# Point mutations in a nanobody against an octopus Mind bomb SH3 repeat protein

The surface covered by the nanobody comprised a methionine-rich helix, the loops on either side of it, and a short stretch near the C-terminus bearing an asparagine and an aspartate. It belonged to a Mind bomb SH3 repeat domain-containing protein from Octopus, of which the sequence below may represent a single domain. Nothing here was measured: every structure and every effect on binding was computed.

Target: MGLIVSRRKFKEDELVKVNVDVDMLKMMQKGHGGWDPRMEDLIGQVGSVHGIYPSGDVVVEYREIRAYLTFNPDALTKVNQ

Starting nanobody: EVQLQESGGGLVQAGGSLRLSCAASGSISSGNLLGWYRQAPGKQREVVAVITSGGRTYYVDSVKGRFTISRDNAKNTVYLQMNSLKPEDTAVYYCNVYDLLLNRILEWGKGTLVTVSS

Predicted complex (target, then binder):
């Protein structure tokens, strides 16, 4: 049985990665926090969930660059902790 | 191993419609995205639409409102309904399976040509 990814909700302090390609992310971000040029370099990088909007969009903290960025939850994959 | 076969391409007048199908063999998991990309002559392949295992859909702006991606899980098939076609939609259309855990495309289809004449 494979990993169940699409059914899990995110919660504060979970470790996550953006795991879609850049063109897919740009498309998915429309209406879900929008595009920030820094996002391209964050694909595949680990961040921590800072908060979740009622829409389900996820605010992710990247401590190394001191940034909070909002992502479409469908572009995020949990990192096993 | 997943194998993909597209069908439904052809020649159509501007303003017309086509429905593309992509039949998948093998296992598709909840961690996979199904999608359509296209490649026009002299251009790079671009994403057109994706659908999640939960049925959520995403579209590039140039096709939003005109194209609809859908899936039939029982037939293991993804569709692209293309309405109000324009000459700039002319391209080879590819379906694919994207793995969210591996962060990469697992498989491409062989492509189906769509030609929209003015």
């Amino acid at each position: 049985m494979g990993l169940i990814v699409s059914r899990r909700k995110f919660k504060e302090d979970e470790l996550v990665k953006v795991n879609v390609d850049v063109d897919m992310l740009k498309m998915m971000q429309k209406g879900h926090g929008g595009w920030d040029p820094r996002m391209e370099d964050l694909i595949g990088q680990v961040g921590s969930v800072h908060g979740i909007y009622p829409s389900g969009d996820v605010v992710v903290e990247y401590r190394e660059i001191r940034a909070y960025l909002t992502f479409n939850p469908d572009a995020l994959t949990k990192v096993n902790q | 191993e997943v194998q993909l076969q597209e069908s439904g391409g052809g020649l159509v007048q501007a303003g017309g419609s086509l429905r593309l199908s992509c039949a998948a063999s093998g296992s598709i998991s909840s961690g996979n995205l199904l999608g359509w990309y296209r490649q026009a002559p002299g251009k790079q392949r671009e994403v057109v639409a994706v659908i999640t295992s939960g049925g959520r859909t995403y579209y590039v702006d140039s096709v939003k409102g005109r194209f609809t991606i859908s899936r039939d899980n029982a037939k293991n098939t993804v569709y692209l309904q293309m309405n109000s076609l324009k000459p700039e939609d002319t391209a080879v259309y590819y379906c694919n399976v994207y793995d969210l855990l591996l962060n990469r495309i697992l498989e491409w289809g062989k492509g189906t040509l769509v030609t929209v004449s003015s």

Residues are numbered sequentially along each chain, without an antibody numbering scheme. In the starting model, the binder's CDR2 lay across the target's Met24, Met27, Met28, Asn72 and Asp74, while CDR3 met Asn19, Val20, Asp21, Met24 and Thr77. From the framework, Tyr37 hydrogen-bonded to the target's Asp21, Val47 rested on Asp23 and Met27, and Asp61 formed a salt bridge with Lys30.

Each step introduced a mutation into the running best, initially the starting nanobody, and the mutation was carried forward only if it improved on that design.

## Step 1: R56P

The binder's Arg56, in CDR2, lay against the target's Asp74 and formed a salt bridge with it. With R56P in place, the binder was predicted to fall far short of the running best. No reliable binding mode emerged. Proline removes the charge and restricts the backbone, and either might have unsettled the loop.

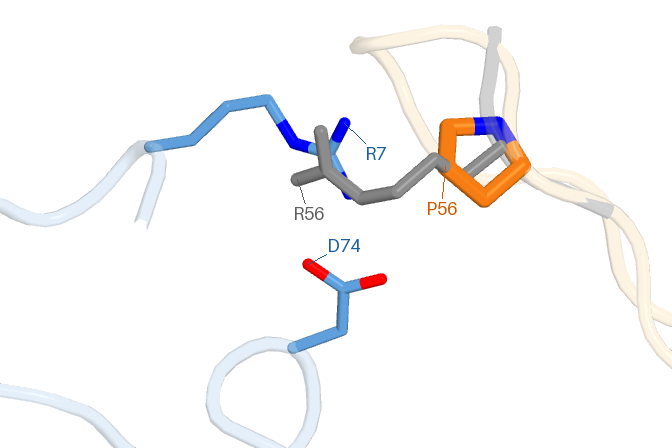
R56P beside the target's Arg7 and Asp74, with the old side chain in gray, the new one in orange and target residues in blue. Here and below, any dashes link polar atoms that lie close in one sampled model; only those that persist from model to model count as bonds in the text.

## Step 2: Y59T

Tyr59, also in the binder's CDR2, only grazed the target's Met27. Y59T was expected to leave affinity essentially intact. Threonine made the same marginal contact, suggesting that the ring contributed little to the interface.

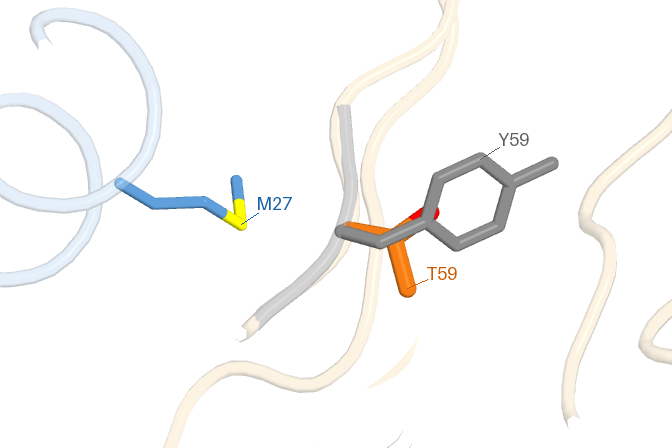
Y59T and the target's Met27.

## Step 3: V50F

The binder's Val50, in CDR2, rested on Met24 and Met27 of the target helix. The V50F change seemed to do little to predicted binding. Phenylalanine also reached Met28, but the binder's Tyr58 no longer packed against Asn72, nor its Asp61 against Lys30. Flexible methionines can accommodate an aromatic ring, although here the losses may have cancelled the gain.

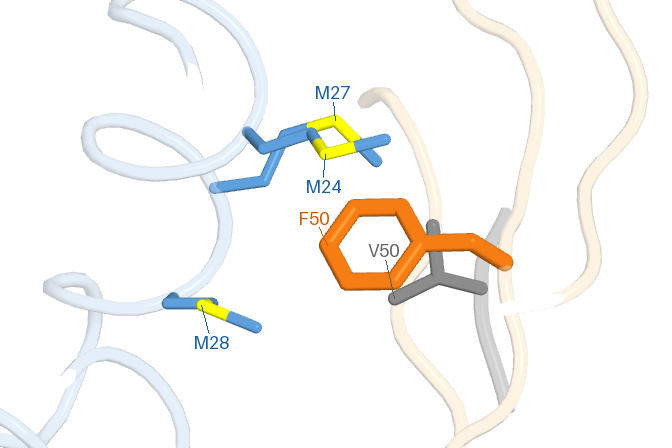
V50F with the target's Met24, Met27 and Met28.

## Step 4: R56K

R56K exchanged the arginine paired with the target's Asp74 for another positive residue. The modelled binder underperformed the running best by a wide margin. Lysine kept the salt bridge but not the packing, and the backbone of the binder's Leu101 lost its hydrogen bond to the target's Asn19. Charge alone was apparently insufficient in this design.

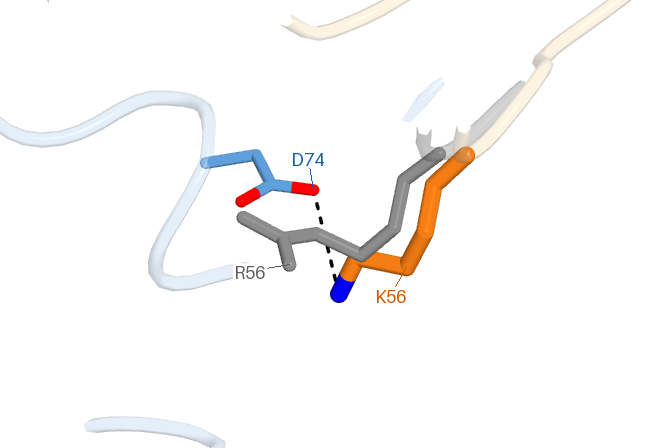
R56K and the target's Asp74.

## Step 5: Y58L

The binder's Tyr58, in CDR2, packed against the target's Met27, Met28, Asn72 and Asp74, and hydrogen-bonded to the last two. Y58L was expected to lower affinity sharply. The variant could not be placed on the target with confidence. Leucine is shorter and has no hydroxyl, so it probably could not link the methionines to the polar residues beside them.

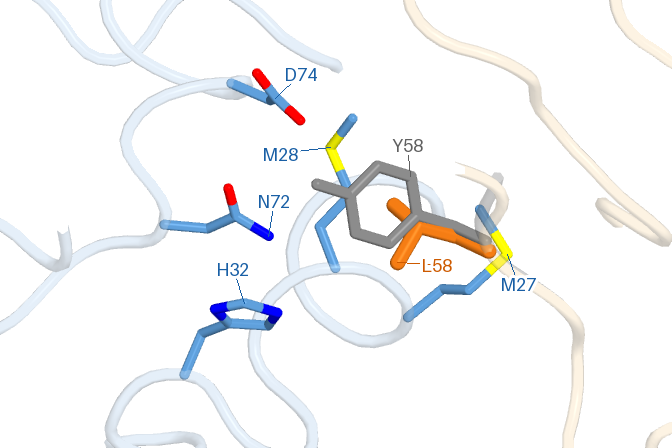
Y58L, laid onto the earlier design's pose, with the target's Met27, Met28, His32, Asn72 and Asp74.

## Step 6: L100Q

Leu100, in the binder's CDR3, used its backbone to hydrogen-bond with the target's Asn19 and Thr77. The L100Q change seemed to help predicted binding, and the variant became the running best.

Gln100 kept the backbone bond to Asn19, though not that to Thr77. Its side chain packed against Val20 and hydrogen-bonded to the target backbone at Asn19 and Asp74. Nearby, the binder's Asn103 gained a hydrogen bond to Asn19 as Leu101 lost its own. A long, unbranched side chain may have fitted this site better than leucine, with the amide able to satisfy exposed backbone groups.

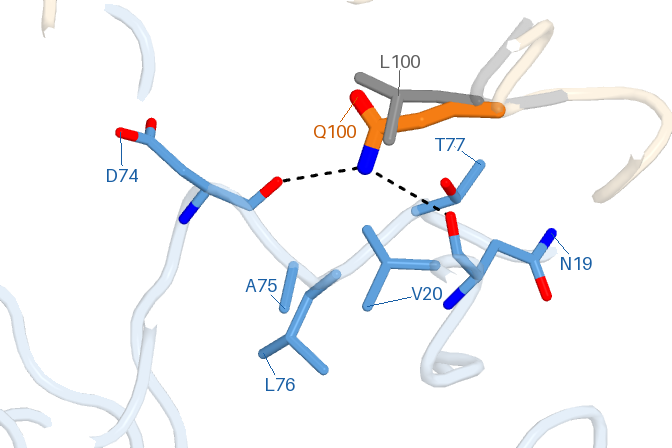
L100Q among the target's Asn19, Val20, Asp74, Ala75, Leu76 and Thr77.

## Step 7: N32E

Asn32, in the binder's CDR1, had no persistent contact with the target. With N32E added to L100Q, the binder appeared to match the running best in the predictions. Glutamate likewise stayed clear of the target, which probably explained why the added charge was tolerated.

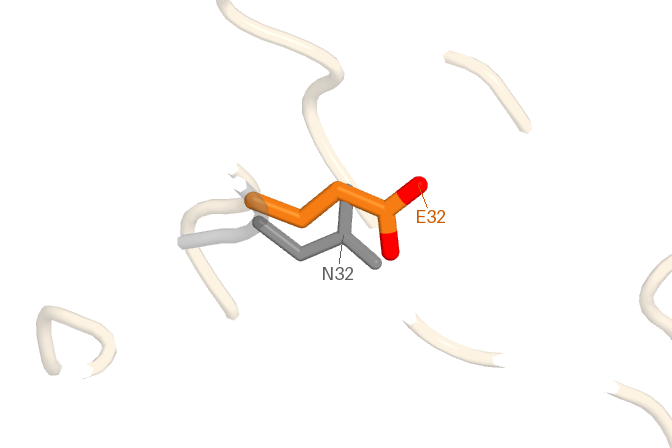
N32E, with no target residue near enough to be drawn.

## Step 8: R56G

In the L100Q design, the binder's Arg56 still formed its salt bridge with the target's Asp74 but no longer packed against it. R56G was expected to leave affinity about where it was. Glycine scarcely reached Asp74, while the binder's Leu33 gained contact with the target's Val20. The salt bridge thus seemed dispensable in this background, perhaps because Gln100 now also held Asp74.

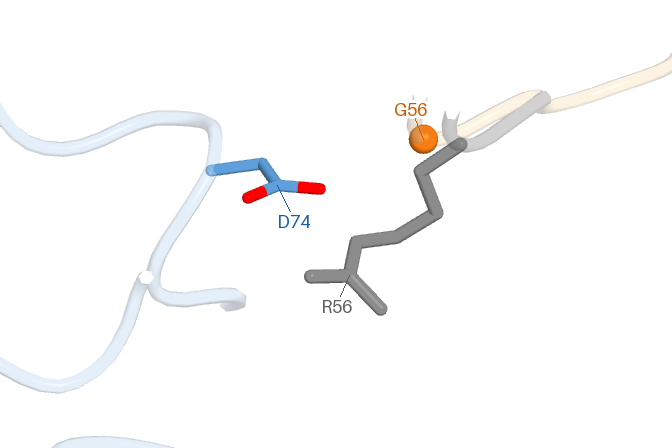
R56G and the target's Asp74.

## Step 9: Y58L

Y58L was next made in the L100Q design, where the binder's Tyr58 retained its contacts with the target's Met27, Met28, Asn72 and Asp74. The change seemed to hurt predicted binding severely. Again no convincing complex was obtained, so Gln100 apparently could not compensate for the missing tyrosine.

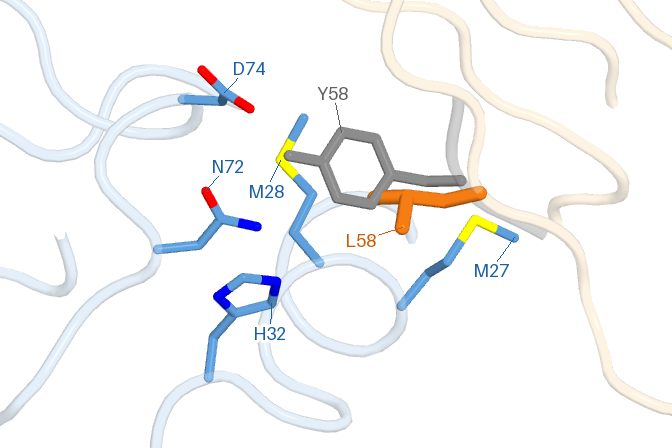
Y58L with the target's Met27, Met28, His32, Asn72 and Asp74.

## Step 10: Y58F

Y58F removed only the hydroxyl of the binder's Tyr58, the group suited to hydrogen bonding with the target's Asn72 and Asp74. The binder was predicted to underperform the running best, though less drastically than with leucine. Phenylalanine packed against the same residues but made no hydrogen bonds. The ring therefore appeared sufficient to preserve the binding mode, with the hydroxyl adding to predicted affinity.

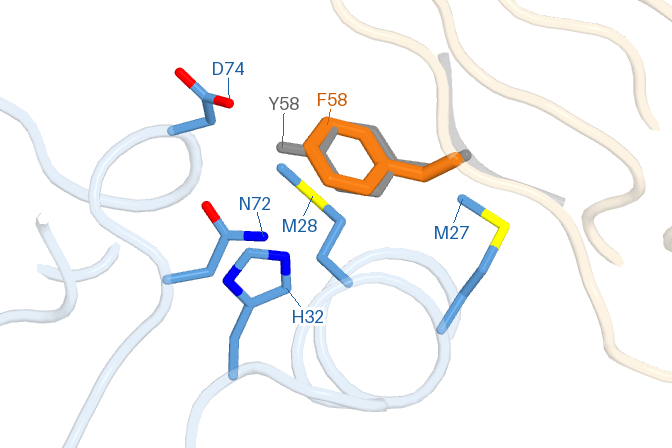
Y58F with the target's Met27, Met28, His32, Asn72 and Asp74.

## Step 11: Y58R

Y58R placed a positive side chain where the binder's tyrosine had spanned the target's methionines and Asp74. It was expected to lower affinity greatly, and no dependable pose was found. Although arginine can pair with aspartate, a flexible, charged chain was probably a poor substitute for an aromatic ring against Met27 and Met28.

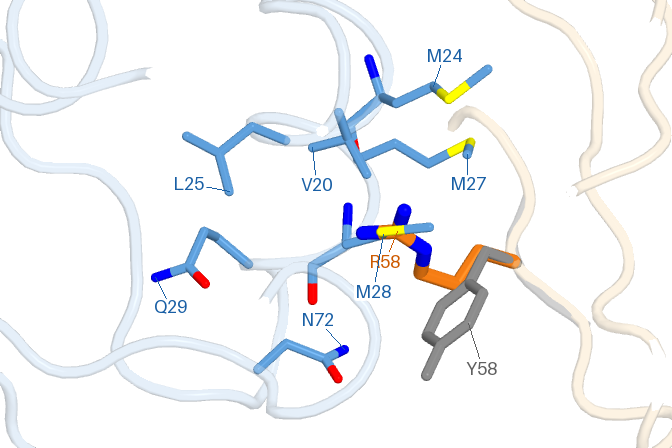
Y58R, laid onto the earlier design's pose, with the target's Val20, Met24, Leu25, Met27, Met28, Gln29 and Asn72.

## Step 12: V50F

V50F was repeated in the L100Q design, where the binder's Val50 still lay on the target's Met24 and Met27. The change made no evident difference to modelled binding. The ring again reached Met28, and the binder's Leu33 gained packing against Met24, but Tyr37 lost its contact with Met24 and Tyr58 its packing against Asn72. The extra bulk seemed merely to redistribute contacts.

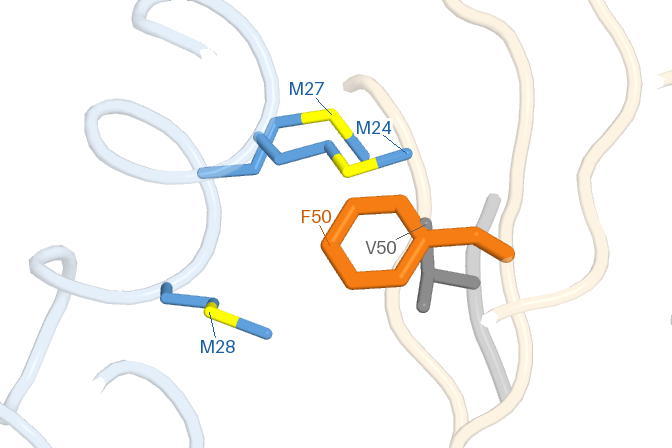
V50F against the target's Met24, Met27 and Met28.

## Step 13: L33F

The binder's Leu33, in CDR1, brushed the target's Val20, Met24 and Met28. With L33F in place, the binder was predicted to match the running best. Phenylalanine settled on Val20, and the binder's Tyr98 and Gln100 gained packing against Asn19. However, Tyr37 lost its packing against Met24, Tyr58 its packing against Asn72, and Tyr98 its hydrogen bond to the Asp21 backbone. These shifts plausibly offset one another.

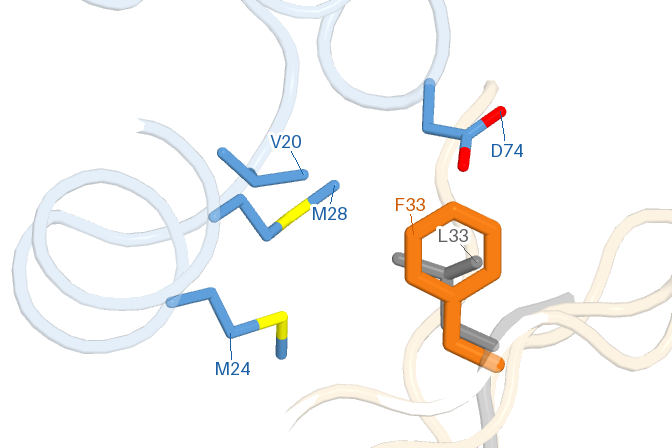
L33F with the target's Val20, Met24, Met28 and Asp74.

## Step 14: R56S

R56S put a small polar residue in place of the binder's arginine, the salt-bridge partner of the target's Asp74. It was expected to leave affinity largely unchanged. Serine made only slight contact with Asp74, while the binder's Gln100 gained packing against Asn19 and a backbone hydrogen bond to Thr77. As with glycine, this design seemed able to manage without the ion pair.

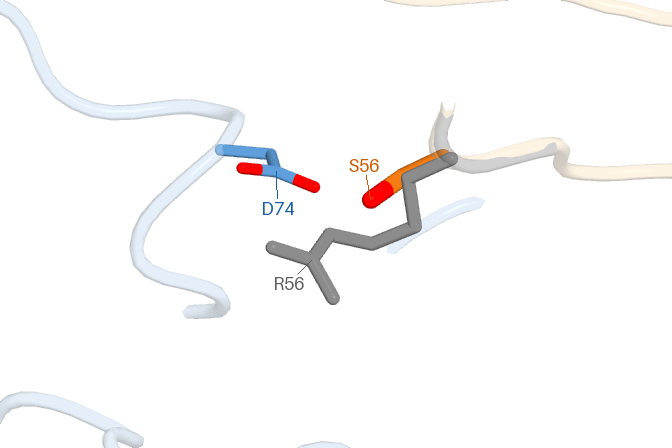
R56S and the target's Asp74.

## Step 15: R56L

R56L replaced the same salt-bridging arginine with a branched hydrophobic residue. The change seemed to hurt predicted binding considerably. Leucine hardly touched the target's Asp74, but that was equally true of glycine and serine, so the contacts did not explain the difference. Nonpolar bulk may have been unwelcome beside the carboxylate.

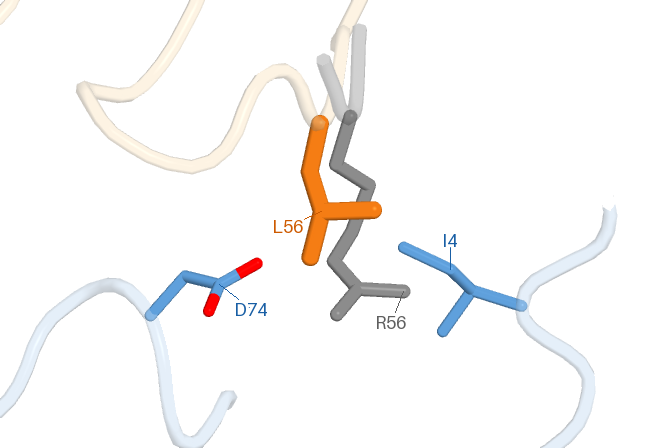
R56L with the target's Ile4 and Asp74.

## Step 16: G31D

Gly31, in the binder's CDR1, made no lasting contact with the target. With G31D in place, the binder was predicted to outbind the running best, and G31D/L100Q was carried forward. Aspartate made no steady contact either, but the backbone of the binder's Gln100 regained its hydrogen bond to the target's Thr77. The benefit was presumably indirect, perhaps through a less flexible CDR1. That bond was an incomplete explanation, since it had also appeared with R56S.

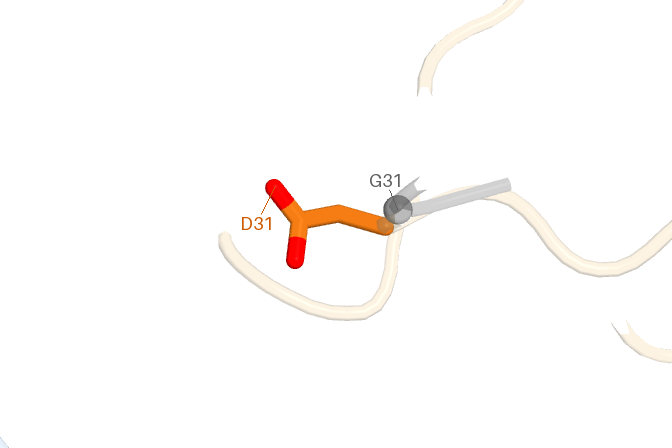
G31D, with no target residue within drawing range.

## Step 17: I105T

Ile105, in the binder's CDR3, did not consistently touch the target. I105T was expected to raise affinity, making G31D/L100Q/I105T the running best. Threonine also remained off the interface, and the contacts offered no explanation. It keeps isoleucine's β-branching while adding polarity, which might have suited the loop itself.

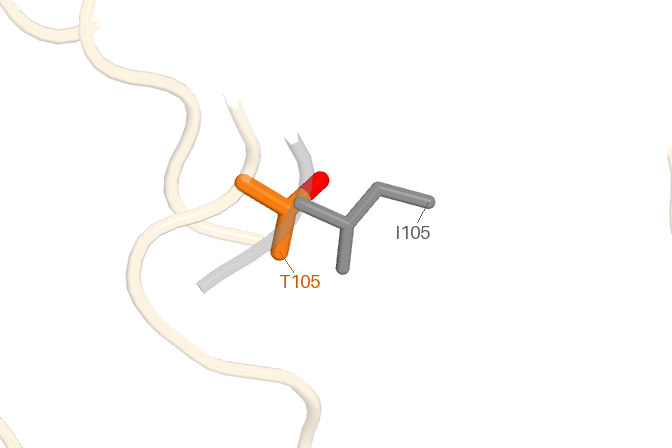
I105T, with no target residue close enough to be shown.

## Step 18: Q100M

By this stage, the binder's Gln100 packed against the target's Asn19 and hydrogen-bonded through its backbone to Asn19 and Thr77. Its side chain bonded to the backbone of Asn19 and Asp74. The Q100M change seemed to do nothing appreciable to predicted binding. Methionine kept the bonds made by the binder's backbone, lost those of the amide, and packed against Ala75 and Leu76 instead. Hydrophobic contact could apparently replace the polar interactions, suggesting that a long, unbranched shape mattered more than the amide itself.

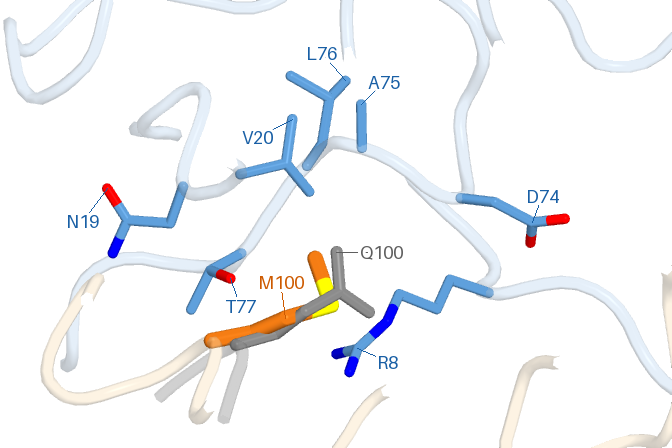
Q100M among the target's Arg8, Asn19, Val20, Asp74, Ala75, Leu76 and Thr77.

## Step 19: G55L

Gly55, in the binder's CDR2, had no stable contact with the target. With G55L in place, the modelled binder performed about as well as the running best. Leucine remained out of contact too, and the loop appeared to tolerate the added side chain.

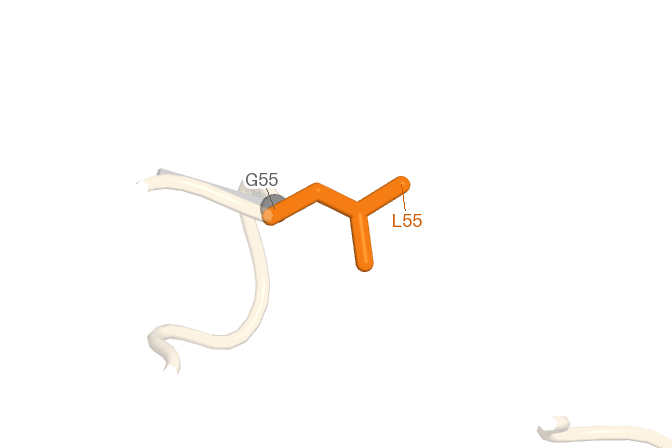
G55L, with no target residue near enough to appear.

## The resulting design and the preferences of the target

The best design overall carried G31D/L100Q/I105T. It was predicted to bind far better than the starting nanobody, and its interface was modelled with confidence.

Final nanobody: EVQLQESGGGLVQAGGSLRLSCAASGSISSDNLLGWYRQAPGKQREVVAVITSGGRTYYVDSVKGRFTISRDNAKNTVYLQMNSLKPEDTAVYYCNVYDQLLNRTLEWGKGTLVTVSS

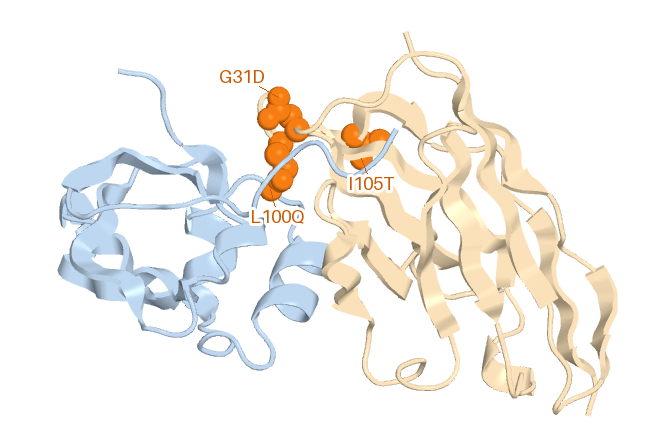
The whole final complex, with the target in pale blue, the binder in pale orange and the side chains that differ from the start as orange spheres.

The predictions most clearly favored tyrosine at binder position 58, with its ring on the target's Met27 and Met28 and its hydroxyl toward Asn72 and Asp74. At position 100 they favored a long, unbranched residue, glutamine or methionine, whose backbone could bond to the target's Asn19 and Thr77.

Around these anchors, the binder's Val47, Val50 and Val60 supplied hydrophobic cover for the methionine-rich helix. Tyr37, Tyr98 and Asn103 engaged the target's Asn19–Asp21 loop, and Asp61 paired with Lys30, although of all these supporting positions only 50 was varied. Away from the interface, the models preferred aspartate at binder position 31 and threonine at 105, for reasons that remained uncertain. Position 56 accepted arginine or, with Gln100 present, a small glycine or serine.

The predictions argued against replacing Tyr58, even with phenylalanine, and against proline, lysine or leucine at position 56 in the backgrounds tested. Enlarging positions 33 or 50 to phenylalanine brought no predicted benefit, as new contacts came at the expense of existing ones.